# Shaping a nanobody against a Vibrio YfiR family protein

We began with a 115-residue nanobody whose CDR1 and CDR2 loops lay against a largely helical face of a YfiR family protein from an unclassified Vibrio, with CDR3 at the edge.

Target sequence: MSPGLSYANEREFAVKAGFIFNFARYSEGSWFNPNRSDRYTICSFNPQFVLTASKTLKNQKVKNRPVEVHLVSVKGIPNEICNSFYLTSINDSLIGKVVDNPKLSNTMLIGENKKFIQSGGHINLFITGGKVRFEVDANALASSGIKMSSKVLRLGRVVEGAVNNEKVNPSI

Starting nanobody: QVQLVESGGGLVQAGGSLRLSCAASGFNIFLYDMAWYRQAPGKEREWVAAIGFFDGETKYADSVKGRFTISRDNAKNTVYLQMNSLKPEDTAVYYCYVDTFEKYWGQGTQVTVSA

Computed backbone of the complex, before any changes:
């Protein structure tokens, strides 16, 4: 077995990368215009996430545009195009730098902190019973030009009661 | 580039079992919802089973619930349909399906259940 924490983090990051990817796939709206973008960019401060997510999402596409995962710094955000931004728990001190940043106002914001949604984030990932789960603020997403499918919303914990009661056959 | 190849179909007597496989290439099945459909002669293609990405939830059409089990092996990039207690009305071509932004179907595998 590989060293415990680094191996566990790699597997966990691969699952979380899949969630972040599918949040984008099951969303529509102005936050991402494939007619004006060569790629779908997922940004993070965490180099281990970027490495793992790049491997996991290799050759995958959102709205027929290749997915790229970029390592960024706080100073680098003003010059970076981010369609999704993922703030891992080791960077919790930087929540304000992400949720209050006007360069990220049309970016899907995903975090791992109980206060993330209350601070202005869109989606919070957490682990229960060994499985990745999520909370989502559909109204906050909509304010950033993002409409997430009711199919996905019903699988998460919706904050502030913005839930469509859509029953969807998973066969599609 | 995306390809789904079904196998494991055949002729079986009522009450028997078959296991279908769907080998996927050109994408990672881990990241997607995967499904099985079937089409009997003269009928419309109908959904049979699905396995979801977000929660790993399996779902089944009422006609197969309790008899069929969908599963996947991410290391082999393969989805399975275990079919038990087969009935003549299960006779159909079985198709594997994924929607990756474009919809992809396998070529199908014939299952024939004799009385």
């Amino acid at each position: 077995m590989s060293p415990g924490l680094s191996y566990a983090n790699e597997r966990e990051f691969a699952v979380k990368a899949g969630f972040i990817f599918n949040f984008a796939r099951y969303s529509e709206g102005s936050w991402f215009n494939p007619n004006r973008s060569d790629r779908y960019t997922i940004c993070s401060f965490n180099p281990q996430f970027v490495l793992t997510a790049s491997k996991t999402l290799k050759n995958q596409k959102v709205k027929n545009r290749p997915v790229e995962v970029h390592l960024v710094s706080v100073k680098g955000i003003p010059n970076e195009i981010c369609n999704s931004f993922y703030l891992t728990s080791i960077n919790d001190s930087l929540i304000g730098k992400v949720v209050d940043n006007p360069k990220l106002s049309n970016t899907m914001l995903i975090g791992e902190n109980k206060k993330f949604i209350q601070s202005g984030g869109h989606i919070n990932l957490f682990i229960t019973g060994g499985k990745v789960r999520f909370e989502v603020d559909a109204n906050a997403l909509a304010s950033s030009g993002i409409k997430m499918s009711s199919k996905v919303l019903r699988l998460g914990r919706v904050v502030e009661g913005a839930v469509n009661n859509e029953k969807v056959n998973p066969s599609i | 580039q995306v390809q789904l190849v079904e196998s494991g179909g055949g002729l079986v007597q009522a009450g028997g079992s078959l296991r279908l496989s769907c080998a996927a290439s050109g994408f990672n099945i881990f990241l997607y919802d995967m499904a099985w459909y079937r089409q009997a002669p003269g009928k419309e293609r109908e959904w049979v089973a699905a396995i979801g990405f977000f929660d790993g939830e399996t779902k089944y059409a009422d006609s197969v619930k309790g008899r069929f089990t969908i599963s996947r092996d991410n290391a082999k990039n393969t989805v399975y349909l275990q079919m038990n207690s087969l009935k003549p009305e299960d006779t159909a071509v079985y198709y594997c399906y994924v929607d990756t932004f474009e919809k992809y179907w396998g070529q199908g595998t014939q299952v024939t259940v004799s009385a």

Every structure and outcome here was computed by a predictive model, and nothing was measured at the bench. Numbering runs sequentially along each chain rather than following an antibody scheme.

In CDR1, Leu31 and Tyr32 met the target's Phe21 and Gln60. In CDR2, Phe53 and Phe54 covered the target's Phe19 and Asn22. Each variant was compared with the parent, the best design up to that point.

## 1. N28Y and F101D

Asn28 in CDR1 only grazed the target's Thr56 and Gln60, while Phe101 in CDR3 rested on its Lys63 and Asn64. The variant scored above the starting design and became the parent. Tyr28 settled against the target's Thr56, and Asp101 formed a salt bridge with its Arg25. An acid plausibly suited this basic patch, though either mutation could have helped.

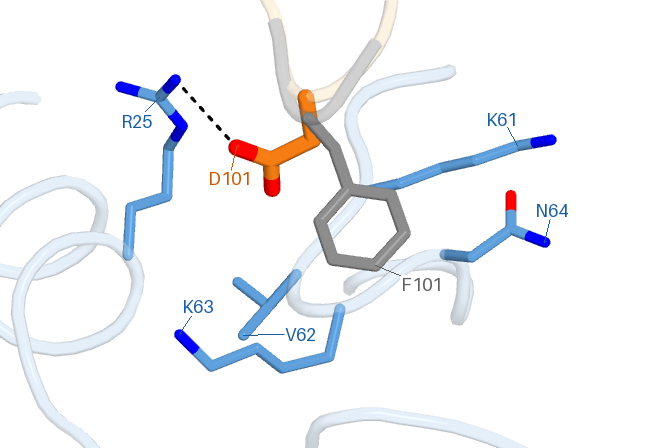
F101D near target Arg25, Lys63 and Asn64, with the old side chain gray, the new one orange and target residues blue. Here and below, any dashes link polar atoms that lie close in one sampled model; only those that persist from model to model count as bonds in the text.

## 2. Y28G and L31F

Tyr28 leaned on the target's Thr56. Leu31 nestled among its Phe21, Leu57 and Gln60, with a backbone hydrogen bond to its Asn22. This pair scored far below the parent. Gly28 offered almost no contact, while Phe31 kept the leucine's partners and added the target's Gly18 and Thr56. The ring may have crowded the site, or glycine may have loosened the loop.

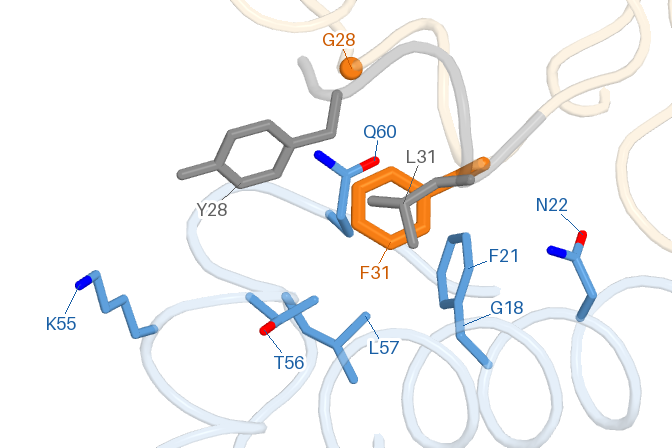
L31F and Y28G with target Phe21, Thr56, Leu57 and Gln60.

## 3. D55Y and E102D

Asp55 in CDR2 brushed the target's Lys131 and Leu155, and Glu102 in CDR3 had no lasting partner. Scoring above the parent, this variant replaced it. Tyr55 lay against the target's Phe19 and Leu155 and hydrogen-bonded to its Val132 backbone, while Asp102 stayed unengaged. Tyrosine's ring and hydroxyl were thus the likelier source of the gain. Elsewhere, the binder's Asp101 gained a hydrogen bond to the target's Asn64 backbone.

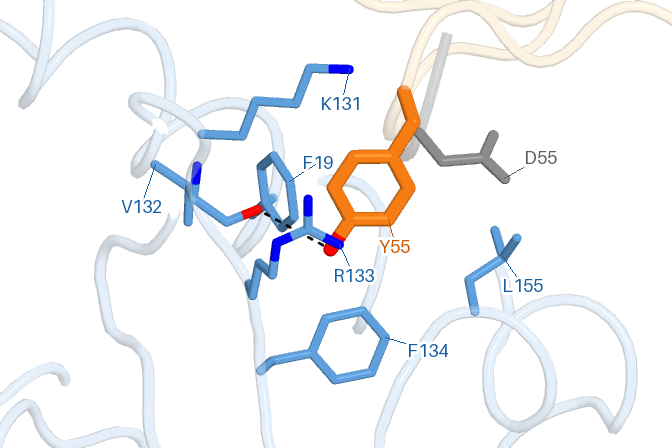
D55Y with target Phe19, Val132 and Leu155.

## 4. Y32R and F53Y

Tyr32 lay against the target's Phe21 and Arg25 and hydrogen-bonded to its Gln60. Phe53 covered its Gly18, Phe19 and Asn22. The result scored far below the parent, even though Tyr53 added hydrogen bonds to the target's backbone at Val15 and Phe19. Arg32 kept the Gln60 bond but brought positive charge beside the target's Arg25, so repulsion was a likely cost.

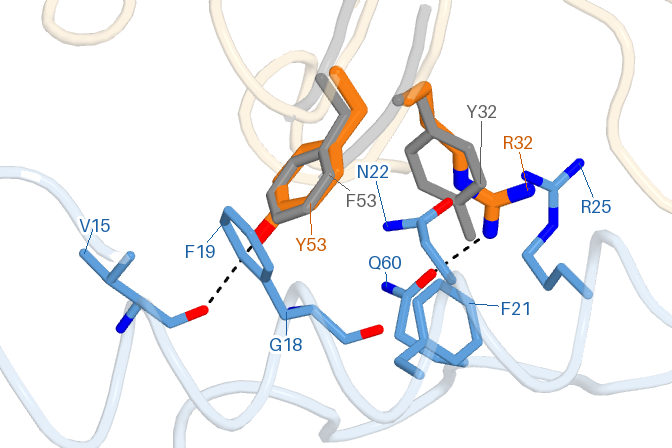
F53Y and Y32R with target Val15, Phe19, Arg25 and Gln60.

## 5. F54V and D101F

Phe54 reached across the target's Phe19, Asn22, Phe23, Phe134, Val152 and Leu155, and Asp101 bonded to its Asn64 backbone. The variant scored below the parent. Val54 retained only Phe19, and Phe101 touched Asn64 without the hydrogen bond. Valine seemed too small for this hydrophobic hollow, although losing the acid may also have mattered.

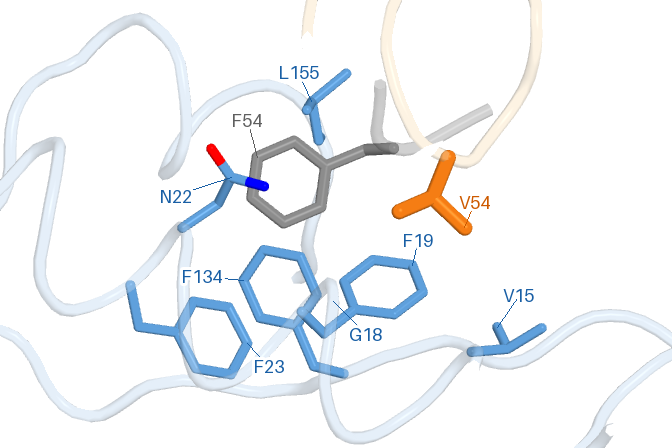
F54V with target Phe19, Phe23, Phe134 and Leu155.

## 6. F54L and D101F

Here leucine replaced Phe54 in that hollow, and Asp101 again gave up its bond to the target's Asn64. This too scored below the parent. Leu54 reached the target's Phe19 and Leu155 but missed Phe23, Phe134 and Val152, while Phe101 simply rested on Asn64. A longer aliphatic chain apparently still filled less space than the ring.

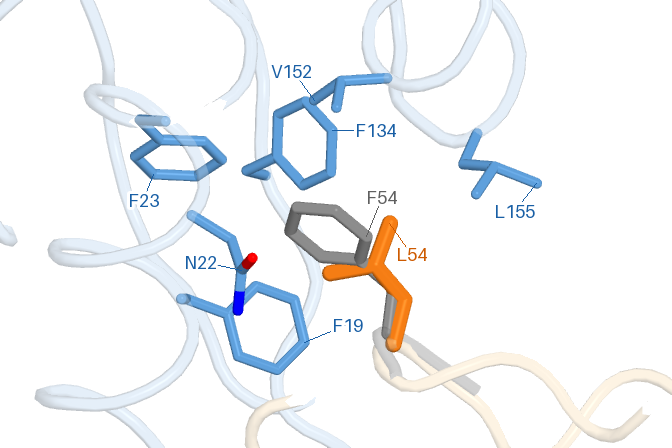
F54L with target Phe19, Phe23, Val152 and Leu155.

## 7. L31K and Y55L

Leu31 sat against the target's Phe21 and Leu57, while Tyr55 linked its Phe19, Leu155 and Val132. The score fell far below the parent's, and the complex could not be modelled reliably enough to read contacts. Putting a charge on a greasy surface and removing tyrosine's hydrogen bond were both plausible causes.

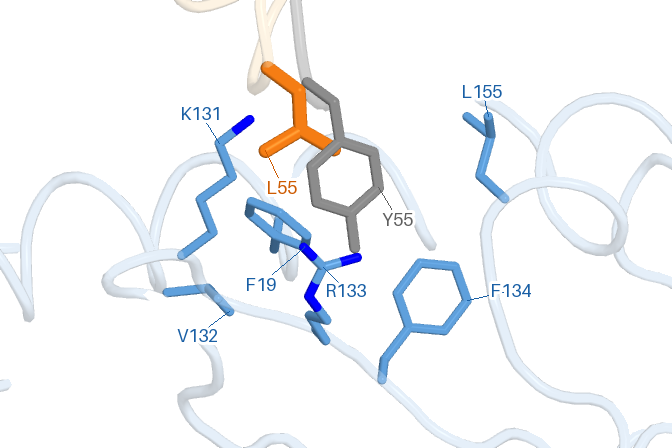
Y55L, overlaid on the parent's pose, with target Phe19, Val132 and Leu155.

## 8. Y28N and D101E

Tyr28 by now only skimmed the target's Lys55 and Thr56, and Asp101 held its Asn64 backbone. The variant scored about level with the parent, which was kept. Asn28 found no steady partner. Glu101 formed a salt bridge with the target's Arg25, lay along its Lys61 to Asn64, and bonded to the backbone of Lys63 and Asn64. Either acid seemed acceptable, though a gain at one position could have masked a loss at the other.

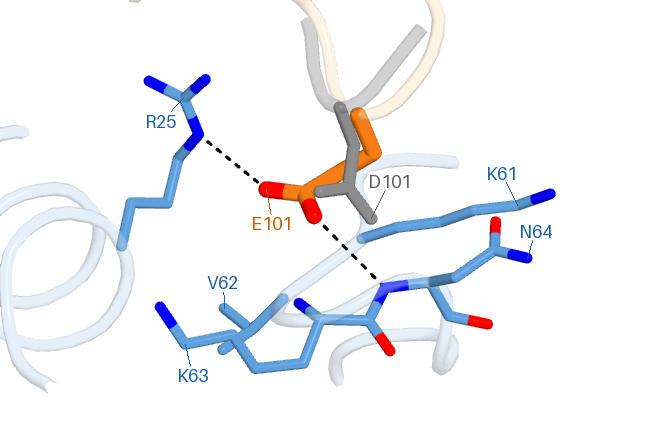
D101E with target Arg25, Lys61, Lys63 and Asn64.

## 9. Y32R and D101N

Tyr32 bridged the target's Phe21, Arg25 and Gln60, and Asp101 bonded to its Asn64. Together the mutations scored far below the parent. Arg32 kept those partners but again sat near the like-charged Arg25, while Asn101 touched Asn64 without the bond. Two large drops sharing Y32R pointed toward repulsion, though it was never tested alone.

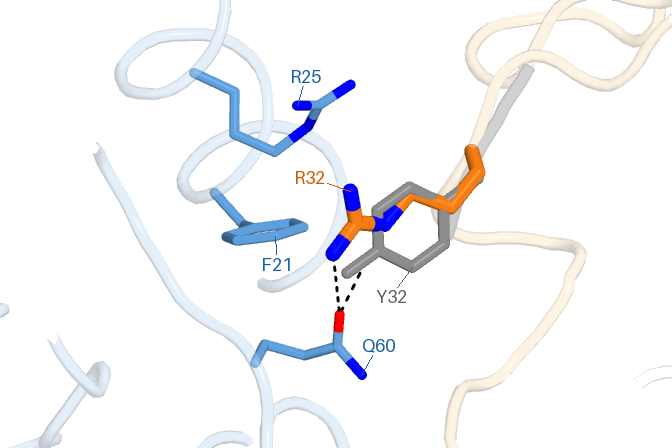
Y32R with target Phe21, Arg25 and Gln60.

## 10. G52E and F53L

Gly52 in CDR2 had no regular contact, and Phe53 covered the target's Gly18, Phe19 and Asn22. This variant scored above the parent and was carried forward. Glu52 merely brushed the target's Leu155, and Leu53 kept only Asn22, so these contacts did not explain the gain. Elsewhere, the binder's Gly26 backbone bonded to the target's Gln60, Tyr28 returned to Thr56, and Asp101 was paired with Arg25.

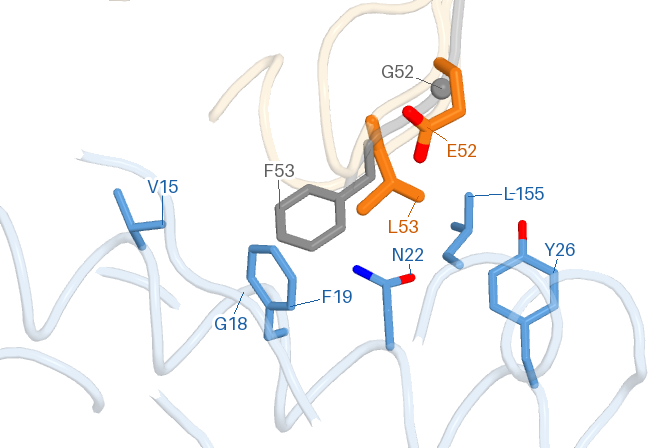
F53L and G52E with target Gly18, Phe19, Asn22 and Leu155.

## 11. Y32A and D101M

Both Tyr32 and Asp101 engaged the target's Arg25, and the tyrosine also held its Phe21 and Gln60. Replacing them gave a score far below the parent's. Ala32 hardly reached Arg25, Met101 grazed the target's Lys61, and the nanobody shifted, pulling its Leu31 off Phe21. Removing both partners of the arginine probably unmoored this side of the interface.

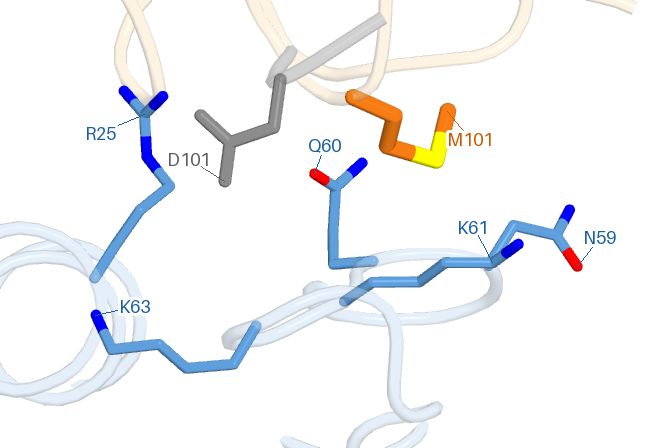
D101M with target Arg25, Gln60 and Lys61.

## 12. L53F and D101F

Leu53 touched the target's Asn22, and Asp101 paired with its Arg25. With both starting phenylalanines restored, the variant scored below the parent. Phe53 regained the target's Gly18 and Phe19, and Phe101 rested on its Lys63 and Asn64. The extra packing apparently did not repay the lost salt bridge and the binder's lost Gly26 hydrogen bond.

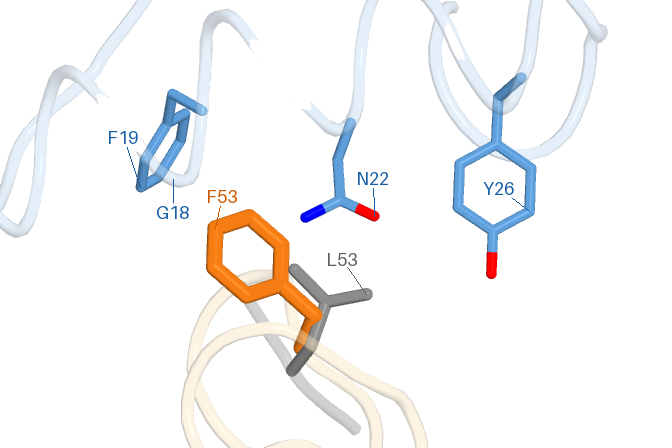
L53F with target Gly18, Phe19 and Asn22.

## 13. L53Q and D101T

Next, neutral polar residues replaced Leu53, beside the target's Asn22, and Asp101, the partner of its Arg25. The variant came out scoring below the parent. Gln53 added a hydrogen bond to Asn22, but Thr101 made no lasting contact, and the binder's Gly26 let go of Gln60. The missing acid was again a suspect.

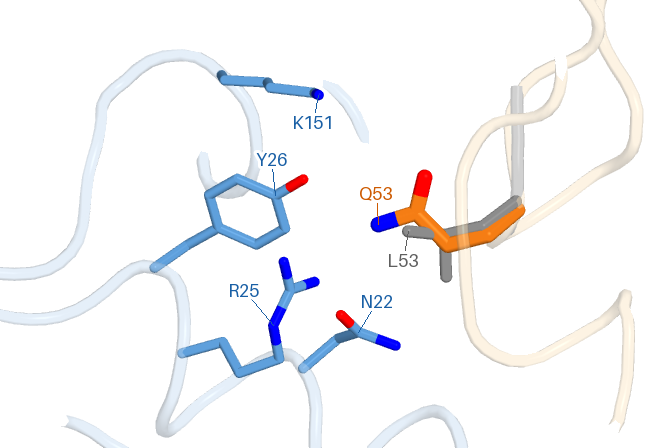
L53Q with target Asn22, Arg25 and Tyr26.

## 14. L31F and E52F

Leu31 fitted against the target's Phe21, Leu57 and Gln60, while Glu52 skimmed its Leu155. These mutations scored below the parent. Phe31 kept the backbone bond to the target's Asn22 but traded the leucine's packing for Gly18 and Thr56. Phe52 scarcely reached the target's Lys151 and Arg154. The ring at 31 may have fitted poorly, and an acid may have better suited those basic neighbours of position 52.

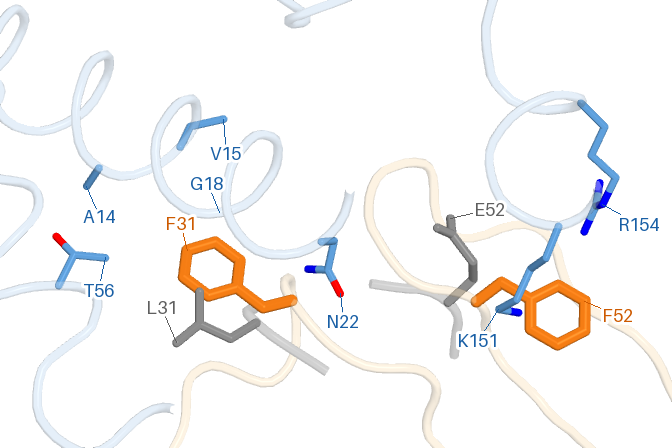
L31F and E52F with target Gly18, Thr56, Lys151 and Arg154.

## 15. F54I and D101F

Phe54 contacted the target's Phe19, Asn22, Val152 and Leu155, and Asp101 held its Arg25. The variant scored below the parent. Ile54 reached only the target's Gly18 and Phe19, while Phe101 lay on its Lys63 and Asn64 without a salt bridge. The hollow again looked underfilled, but every mutation at 54 had come with D101F, leaving their effects entangled.

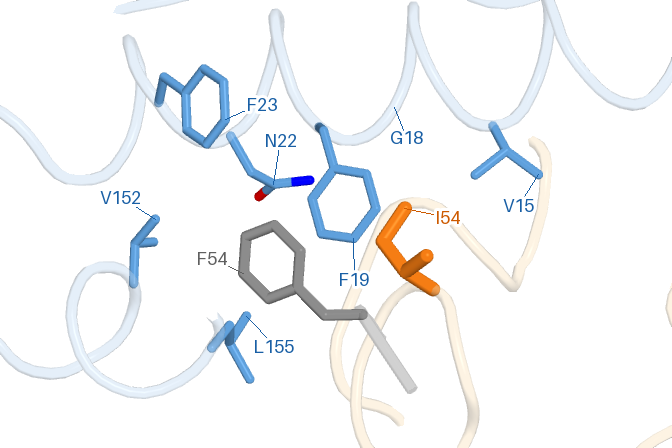
F54I with target Gly18, Phe19, Val152 and Leu155.

## What this target wants from a binder

The best design was variant 10, carrying N28Y, G52E, F53L, D55Y, F101D and E102D. It scored far above the start, with a confidently predicted interface.

Final nanobody: QVQLVESGGGLVQAGGSLRLSCAASGFYIFLYDMAWYRQAPGKEREWVAAIELFYGETKYADSVKGRFTISRDNAKNTVYLQMNSLKPEDTAVYYCYVDTDDKYWGQGTQVTVSA

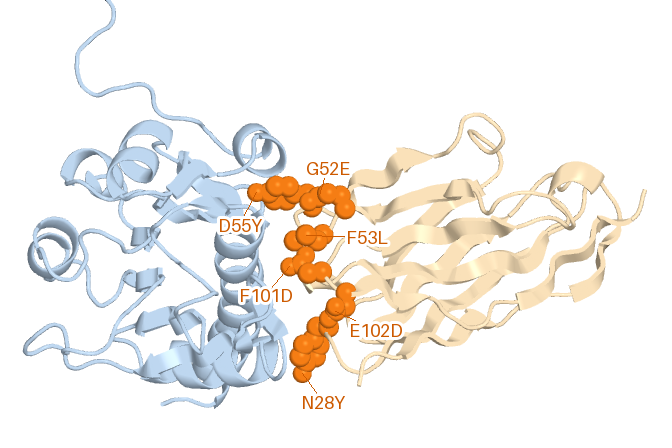
The final complex, with the target pale blue, the binder pale orange and side chains that differ from the start as orange spheres.

The predictions favored aromatic residues in CDR2: Phe54 against the target's Phe19, Val152 and Leu155, and Tyr55 packing alongside while bonding to its Val132 backbone. In CDR1, they favored Leu31 against the target's Phe21 and Leu57, and Tyr32 spanning its Phe21, Arg25 and Gln60. In CDR3, they favored an acid at 101, near the target's Arg25. Glu52 and Leu53 helped as a pair for unclear reasons, while the case for Tyr28 and Asp102 was weaker.

Because mutations always came in pairs, the cautions remain inferences. The predictions argued against lysine or phenylalanine at binder position 31, arginine or alanine at 32, smaller aliphatic side chains at 54, and losing the charge at 101. Extra contacts alone did not guarantee better predicted binding.